Substitutions in a nanobody against an Erysipelothrix RNA methyltransferase

The target, an RNA methyltransferase from Erysipelothrix: MIVVGKISVKAILKHQKRPISKLYMRQKRADKDAKYILGLAKSAGIPVEFVSDEVLCELTQTKSHGGVAVECEGRTCDNIKYKESMLYMCVEGLSDPYNMGEVLRTVSALGFDGVITPTYDFYEHEAKLIRASAGASESLVWHFSDDLAQTLTQMGSKGVRIVGAHRNDTSQSLTHYTFNSKSCIVIGGAYRGLSRNVLDTVQDMVRLDYDARVSLSTVGAVSVFAYAAFIQKEGNS

The starting nanobody, numbered sequentially along its chain: QVQLVESGGGLVQAEGSLRLSCLVSGDIFSLNPLGWYRQAPGKQREFVARILRSGTTDYADSVRGRFTISKDNSKKTLYLQMGSLQPEDTAVYYCRLWAGDNYWGQGTQVTVSS

Predicted starting complex, target first:
């Protein structure tokens, strides 16, 4: 695939989370970002081709390339790294690439160690996802799971507290909930919530209390839970 | 834990054929690039072949047309079919999985006698 834009290209080259075959750059433009991008590519041993704007537009099928493009493959699946203090976000029921990018951006900004999602097919939309994430898709630990319930069960067996965003008669309010030093927050889709298999792995059911006739979007729920965990971690460090 | 275990190495006559296998434990096999590398005595480890998530393959020039990389996602197994083997192909062959980090097998010896 071809990914354009200085922010996305920097993140891809910096973090090396996908195979990169070539960097294309605009000729004769030596701004600060161009020098930095070139340096990343050289350090990684990535071939660089200097091209005209016309050639760059032809390669990328856009005028909005920012003078850079990278030819790369899809995002690799990270292995989950277990450590004494860790905070993960697991999201189920969110397959829109823009909304997924916003989730990745949010949890990265709030200091999460990683994200767990189902295996989604993003094909020609992956460049949109990377852009929406402001490059956080490249910097985060991102684990794709074919069986979220199995993944969450394994994390639980290794001492990670599985915290489900769910409203029922036994759920705790987020306002009074204290996150463990090892936590994975699990958020479901806006309409269906968490699947039964995933709910069965949840050790703590936590709800949001709000007075509305509509539910929060998945992105909105992620943002609220992520911030609540972030302020608790900052207060304890 | 992600572990890679190579098998199928051995002694073979020049112009012979051999098939290497690499069994990968864990749940990150099908989504990540997989490859074969080799190290001859006194030399640095070198690239042999790679298969990407898309199924796209890439080969070192020295093996192109003689070696074929493939995988079976259901068995979590990577293969290298080696044909027209030459003494210069003698090396320890390593399986690699790339997921930001590198995961390597312990290697399997291939010896091609003249």
């Amino acid at each position: 695939m071809i990914v354009v834009g200085k922010i996305s290209v920097k993140a891809i080259l910096k973090h090396q989370k996908r195979p990169i075959s070539k960097l294309y750059m605009r000729q004769k433009r030596a701004d600060k970002d161009a020098k930095y991008i070139l340096g990343l590519a050289k350090s990684a041993g990535i071939p660089v081709e200097f091209v005209s704007d016309e050639v760059l537009c032809e390669l990328t099928q856009t005028k909005s390339h920012g003078g850079v493009a990278v030819e790369c493959e899809g995002r690799t699946c990270d292995n989950i790294k277990y450590k004494e203090s860790m905070l993960y976000m697991c999201v189920e029921g969110l397959s829109d690439p823009y909304n997924m990018g916003e989730v990745l951006r949010t949890v990265s900004a709030l200091g999460f160690d990683g994200v767990i999602t189902p295996t989604y097919d993003f094909y020609e939309h992956e460049a949109k996802l990377i852009r929406a994430s402001a490059g956080a898709s490249e910097s985060l630990v991102w684990h794709f799971s074919d069986d979220l319930a199995q993944t969450l069960t394994q994390m639980g067996s290794k001492g990670v507290r599985i915290v489900g965003a769910h409203r029922n008669d036994t759920s705790q309010s987020l306002t009074h909930y204290t996150f463990n030093s090892k936590s994975c927050i699990v958020i479901g889709g806006a309409y269906r919530g968490l699947s039964r298999n995933v709910l069965d792995t949840v050790q703590d059911m936590v709800r949001l209390d709000y007075d509305a006739r509509v539910s929060l979007s998945t992105v909105g729920a992620v943002s609220v839970f992520a911030y609540a965990a972030f302020i608790q971690k900052e207060g304890n460090s | 834990q992600v572990q890679l275990v190579e098998s199928g190495g051995g002694l073979v006559q020049a112009e012979g054929s051999l098939r290497l296998s690499c069994l990968v434990s864990g749940d990150i096999f099908s989504l990540n690039p997989l490859g074969w590398y080799r190290q001859a005595p006194g030399k640095q480890r070198e690239f042999v072949a790679r298969i990407l998530r898309s199924g796209t393959t890439d080969y070192a020039d020295s093996v192109r047309g003689r070696f074929t990389i493939s995988k079976d996602n259901s068995k979590k197994t990577l293969y290298l079919q080696m044909g027209s083997l030459q003494p210069e192909d003698t090396a320890v062959y390593y399986c690699r999985l790339w997921a930001g980090d590198n995961y390597w097998g312990q290697g399997t010896q291939v010896t091609v006698s003249s």

All structures and all changes in binding described here were computed, not measured.

1. The first step changed I to Y at position 28 in CDR1 of the starting nanobody, our initial template. The isoleucine lay against target C77 and N79. Predicted binding was essentially unchanged, so the template stayed. The tyrosine hydrogen-bonded to target N79 and reached H143, but the pose shifted and binder L31 lost target T119 and F144. Gains and losses may have cancelled.

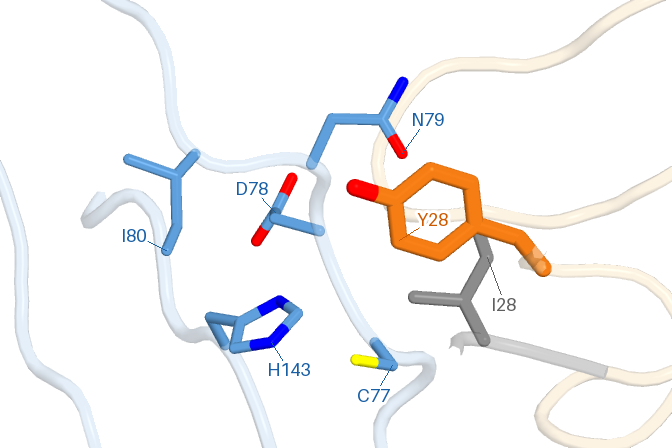
I to Y at position 28 near target C77, N79 and H143, with the old side chain gray, the new one orange and target residues blue. Throughout, dashed lines are the polar contacts of just the one model drawn; the discussion ignores those that don't recur across predictions.

2. Next came P to W at position 33, where the proline rested against target P19 and T76. Predicted affinity was far lower, and the proline stayed. The variant could not be placed reliably on the target, possibly because an indole was too large for the space the compact proline had filled.

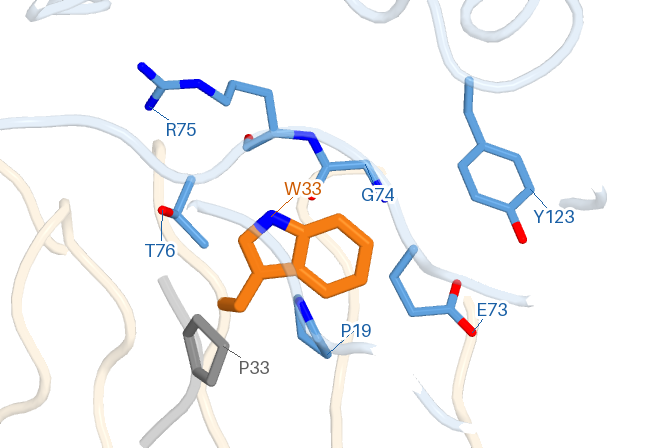
P to W at position 33, beside target P19 and T76.

3. Changing D to S at position 27 removed a carboxylate that hydrogen-bonded to target H143. This made little difference to predicted binding and was not kept. The serine only grazed H143, while binder V2 gained target N79 and binder S54 and W98 lost contacts. The aspartate's hydrogen bond seemed dispensable in this template.

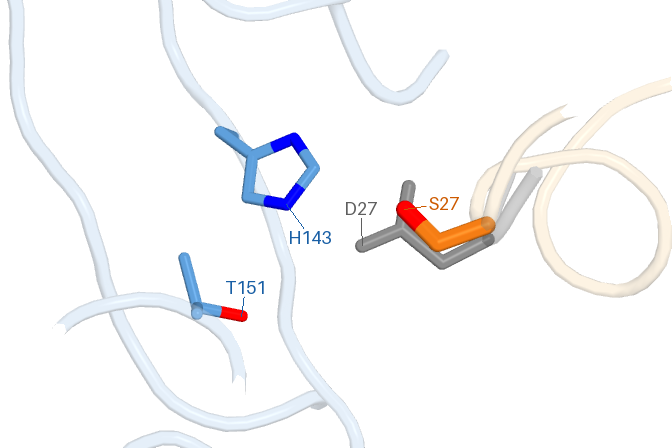
D to S at position 27, with target H143 and T151.

4. Two CDR3 substitutions came together: D to P at position 101 and Y to Q at position 103. The aspartate formed a salt bridge with target K81, and the tyrosine brushed target N79. Predicted binding was greatly reduced, and the pair was dropped. No dependable pose emerged. Losing the charge pair or constraining the loop with proline could have contributed, but neither substitution was tested alone.

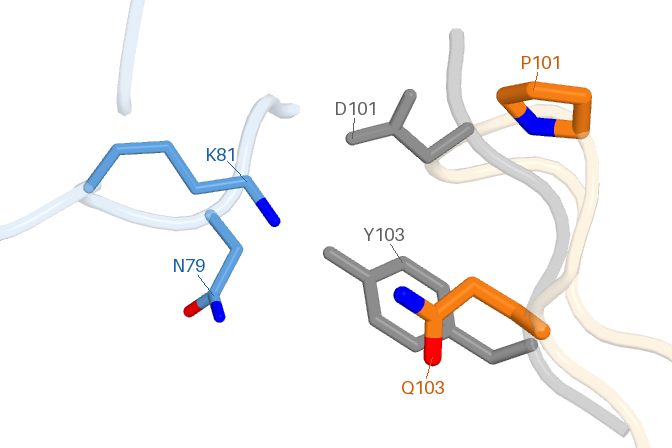
D to P at position 101 and Y to Q at position 103, overlaid on the template's pose near target N79 and K81.

5. The substitution of A to S at position 99 added a hydroxyl at the fringe of target T76, C77 and D78. Predicted affinity stayed about level, and the alanine remained. The serine's contacts were similarly faint, now including target Q16, which suggested that the hydroxyl had found no useful partner.

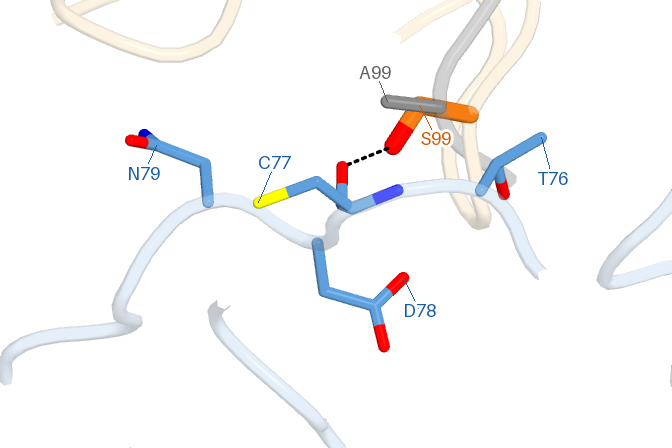
A to S at position 99, alongside target T76 to N79.

6. This step combined D to F at position 27, N to S at position 32, L to Y at position 52 and Y to W at position 103. Binder D27, L52 and Y103 had met target H143, E73 and, lightly, N79, respectively. Binder N32 lay against target T76 and C77 and hydrogen-bonded to the C77 backbone. The set was rejected, with far lower predicted affinity. There was no trustworthy complex to inspect; serine may have been too short for the backbone bond, or the larger aromatics may have crowded the interface.

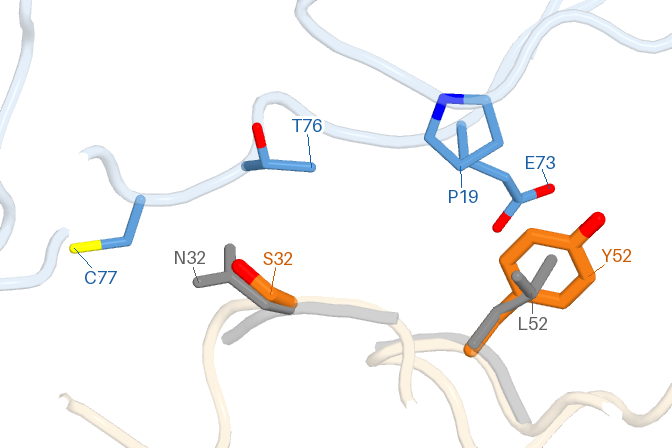
L to Y at position 52 and N to S at position 32, overlaid on the template's pose near target P19, E73, T76 and C77.

7. Changing L to H at position 31 replaced a side chain nestled among target C77, T119 and F144. Predicted binding improved, and this variant became the template. The histidine touched the same residues, so the contacts did not explain the gain. Its flat, polar ring perhaps suited that partly aromatic, partly polar patch.

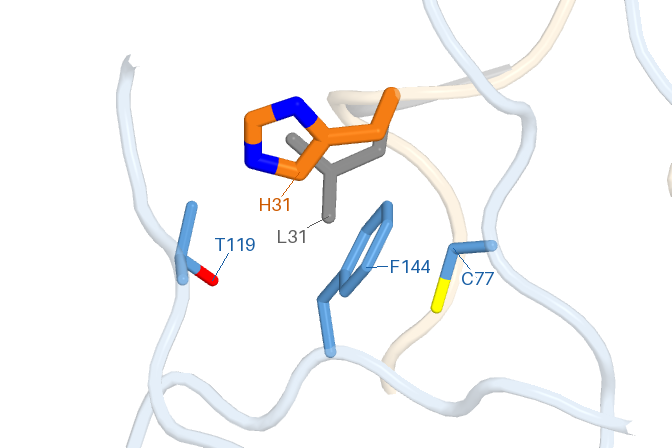
L to H at position 31, among target C77, T119 and F144.

8. In CDR2, L to I at position 52 was paired with R to E at position 53. The leucine leaned on target E73, and the arginine hydrogen-bonded to the backbone of target R75. Predicted binding was reduced, and the template stood. The isoleucine still met E73, but the glutamate had no lasting contact. The lost bond and a new negative charge near target E73 were plausible causes, though the isoleucine could also have contributed.

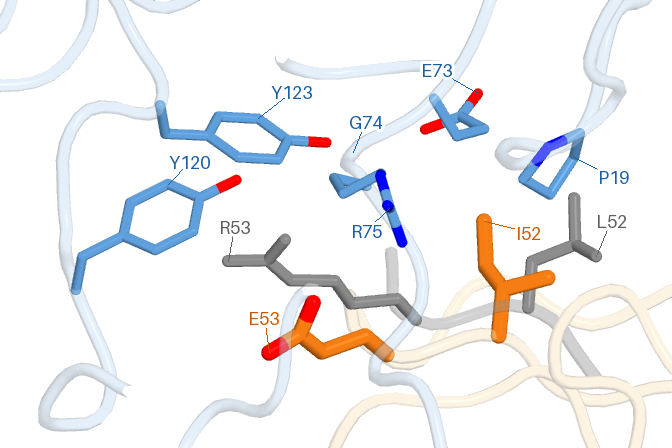
R to E at position 53 and L to I at position 52, near target E73, G74 and R75.

9. The next pair was I to F at position 28 and G to N at position 100. The isoleucine contacted target C77 and N79, while the glycine only skimmed target T76. Predicted affinity was higher, and both substitutions joined H31 in the template. The phenylalanine spanned target C77, D78 and N79, and the asparagine lay against D78 and N79, hydrogen-bonding to the N79 backbone. Binder D27 gained contacts with target H143, S145 and D146, while binder W98 left target Q16, R18 and P19. Fuller coverage of the target's C77 to N79 loop may have outweighed that loss.

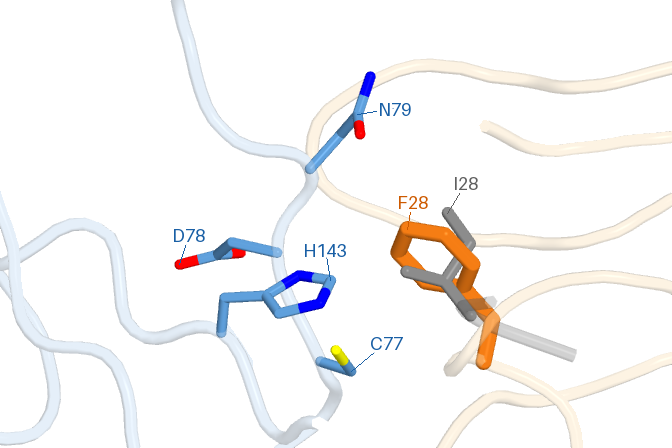
I to F at position 28, with target C77, D78, N79 and H143.

10. This step made H to K at position 31, L to E at position 52, S to G at position 54 and N to G at position 100. The histidine had touched target T76, C77, T119 and F144, and the leucine target P19 and E73. The serine and asparagine hydrogen-bonded to target E73 and N79, respectively. Predicted binding was sharply reduced, and nothing was kept. In a shifted pose, the lysine retained only C77, binder G54 lost steady contact, and the backbone of binder G100 bonded to target T76. Binder E52 sat close to target E73, so repulsion probably compounded the losses.

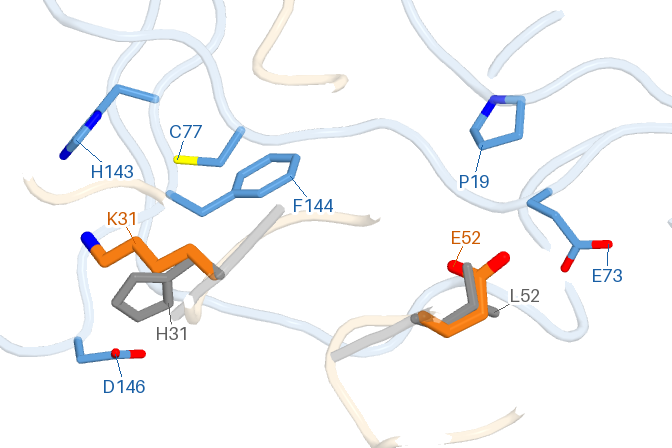
H to K at position 31 and L to E at position 52 near target E73, C77 and F144, with the template overlaid on the new pose.

11. Another set comprised D to N at position 27, F to H at position 28, R to W at position 53 and D to N at position 101. Binder D27 engaged target H143, S145 and D146, and binder F28 covered target C77 to N79. The arginine now only grazed target E73 to R75 and D121, while binder D101 paired with target K81. Predicted affinity fell steeply, leaving the template in place. Without a reliable pose, the effects of removing charges and adding a bulky indole could not be separated.

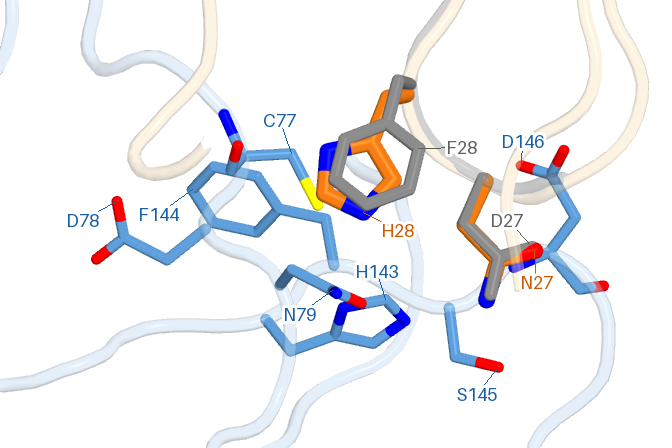
D to N at position 27 and F to H at position 28, overlaid on the template's pose near target C77 to N79 and H143 to D146.

12. Then came F to G at position 28, H to L at position 31, N to G at position 102 and Y to G at position 103. The phenylalanine covered target C77 to N79, and the histidine met target T76, C77, T119 and F144. The asparagine had no stable partner, and the tyrosine hydrogen-bonded to target N79. Predicted binding improved, making this the template. Binder G28 merely brushed C77, the restored leucine held T119 and F144, and neither new CDR3 glycine made steady contact. These sparser contacts did not account for the gain, although the glycines may have let the loops settle more comfortably.

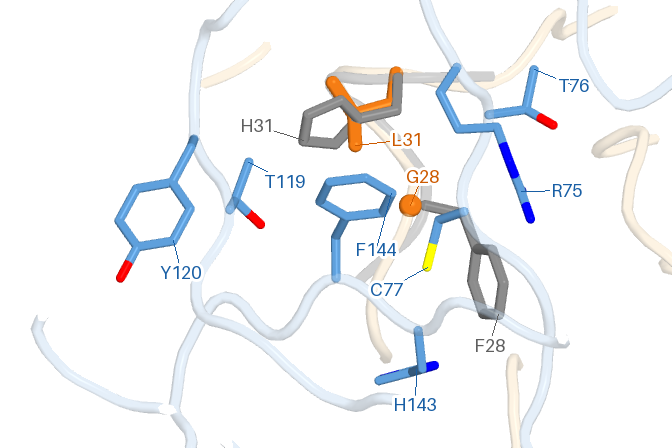
H to L at position 31 and F to G at position 28, near target C77, T119 and F144.

13. Here L to K at position 31 accompanied A to I at position 99. The leucine sat against target T119 and F144, and the alanine lightly touched target C77 and N79. Predicted affinity was much lower, and both substitutions were discarded. The variant found no convincing pose. A partly buried charge beside F144 or a branched side chain near the target loop could have been responsible.

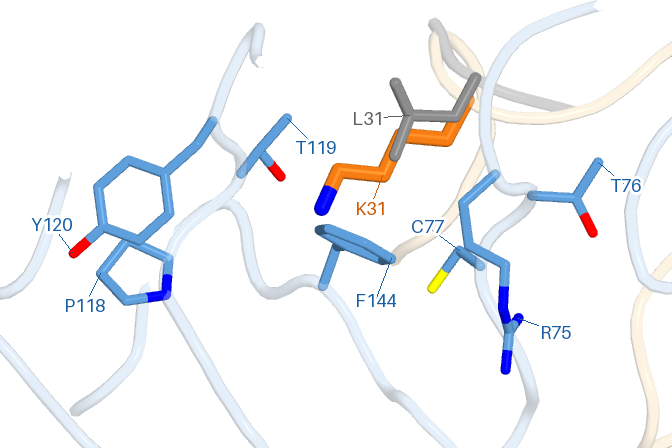
L to K at position 31, overlaid on the template's pose near target C77, T119 and F144.

14. A single substitution, G to Y at position 28, put a ring where glycine had just reached target C77. Predicted binding was severely reduced, so the glycine stayed. No pose could be trusted. Since tyrosine had been tolerated in step 1 and phenylalanine had been part of the gain in step 9, room for a ring apparently depended on the rest of the binder.

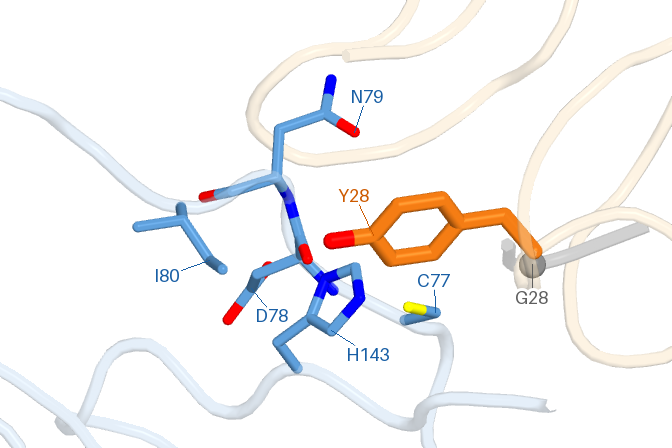
G to Y at position 28, overlaid on the template's pose near target C77, N79 and H143.

15. This step joined G to T at position 26 with R to K at position 53. The glycine skimmed target D146, and the arginine by now formed a salt bridge with target D121. The pair gave far lower predicted affinity and was not adopted. Its placement was uncertain. Lysine kept the charge but may have lacked arginine's reach, or threonine may have strained the start of CDR1.

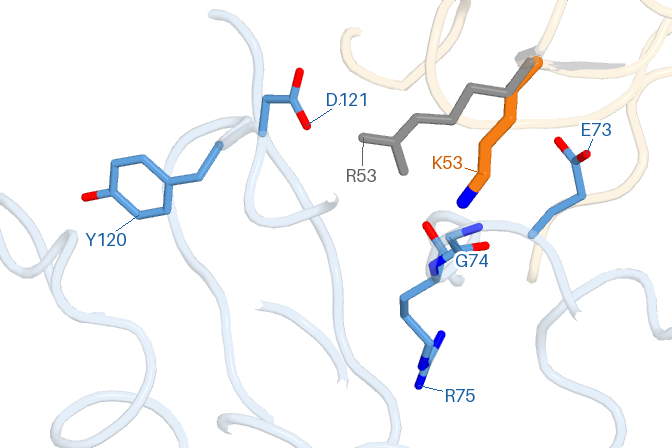
R to K at position 53, overlaid on the template's pose near target E73, R75 and D121.

16. The substitutions here were N to A at position 32 and A to R at position 99. The asparagine lay against target T76 and C77 and bonded to the C77 backbone, while the alanine grazed target C77 and N79. Predicted binding was greatly reduced, and the template was retained. No credible complex emerged. An alanine side chain could not supply that hydrogen bond, and arginine may have been too bulky, so either could have mattered.

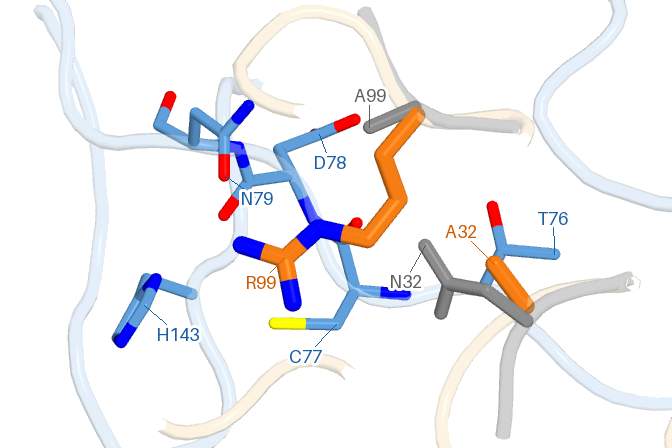
N to A at position 32 and A to R at position 99, overlaid on the template's pose near target T76 to N79.

The best design came from step 12, with predicted binding greatly improved over the start. It differed from the starting nanobody in carrying G28, N100, G102 and G103.

Its sequence: QVQLVESGGGLVQAEGSLRLSCLVSGDGFSLNPLGWYRQAPGKQREFVARILRSGTTDYADSVRGRFTISKDNSKKTLYLQMGSLQPEDTAVYYCRLWANDGGWGQGTQVTVSS

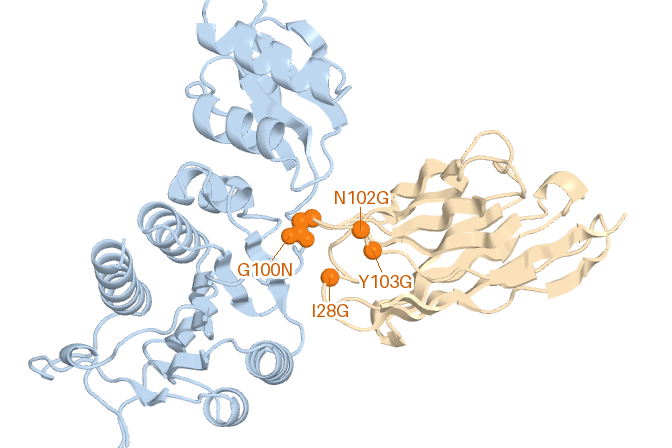
The final complex, with the target pale blue, the binder pale orange and side chains that differ from the start as orange spheres.

The predictions favored a binder that gripped the backbone of the target's T76 to N79 loop with neutral amides, binder N32 bonding to target C77 and binder N100 to target N79. Position 31 suited leucine or histidine against target T119 and F144, with histidine ahead in the only direct comparison. Nonpolar binder P33 and L52 covered target P19, the hydroxyl of binder S54 bonded to target E73, and binder R53 and framework K76 paired with target D121 and D146, respectively. Binder D27 bonded to target H143, T151 and the D146 backbone, although serine had been tolerated there early on.

The predictions disfavored tryptophan at position 33 and, in the glycine-rich template, tyrosine at position 28. Less certainly, because these substitutions came in groups, they argued against lysine at 31, acids at 52 or 53, shortening N32, replacing R53 and adding bulk at 99.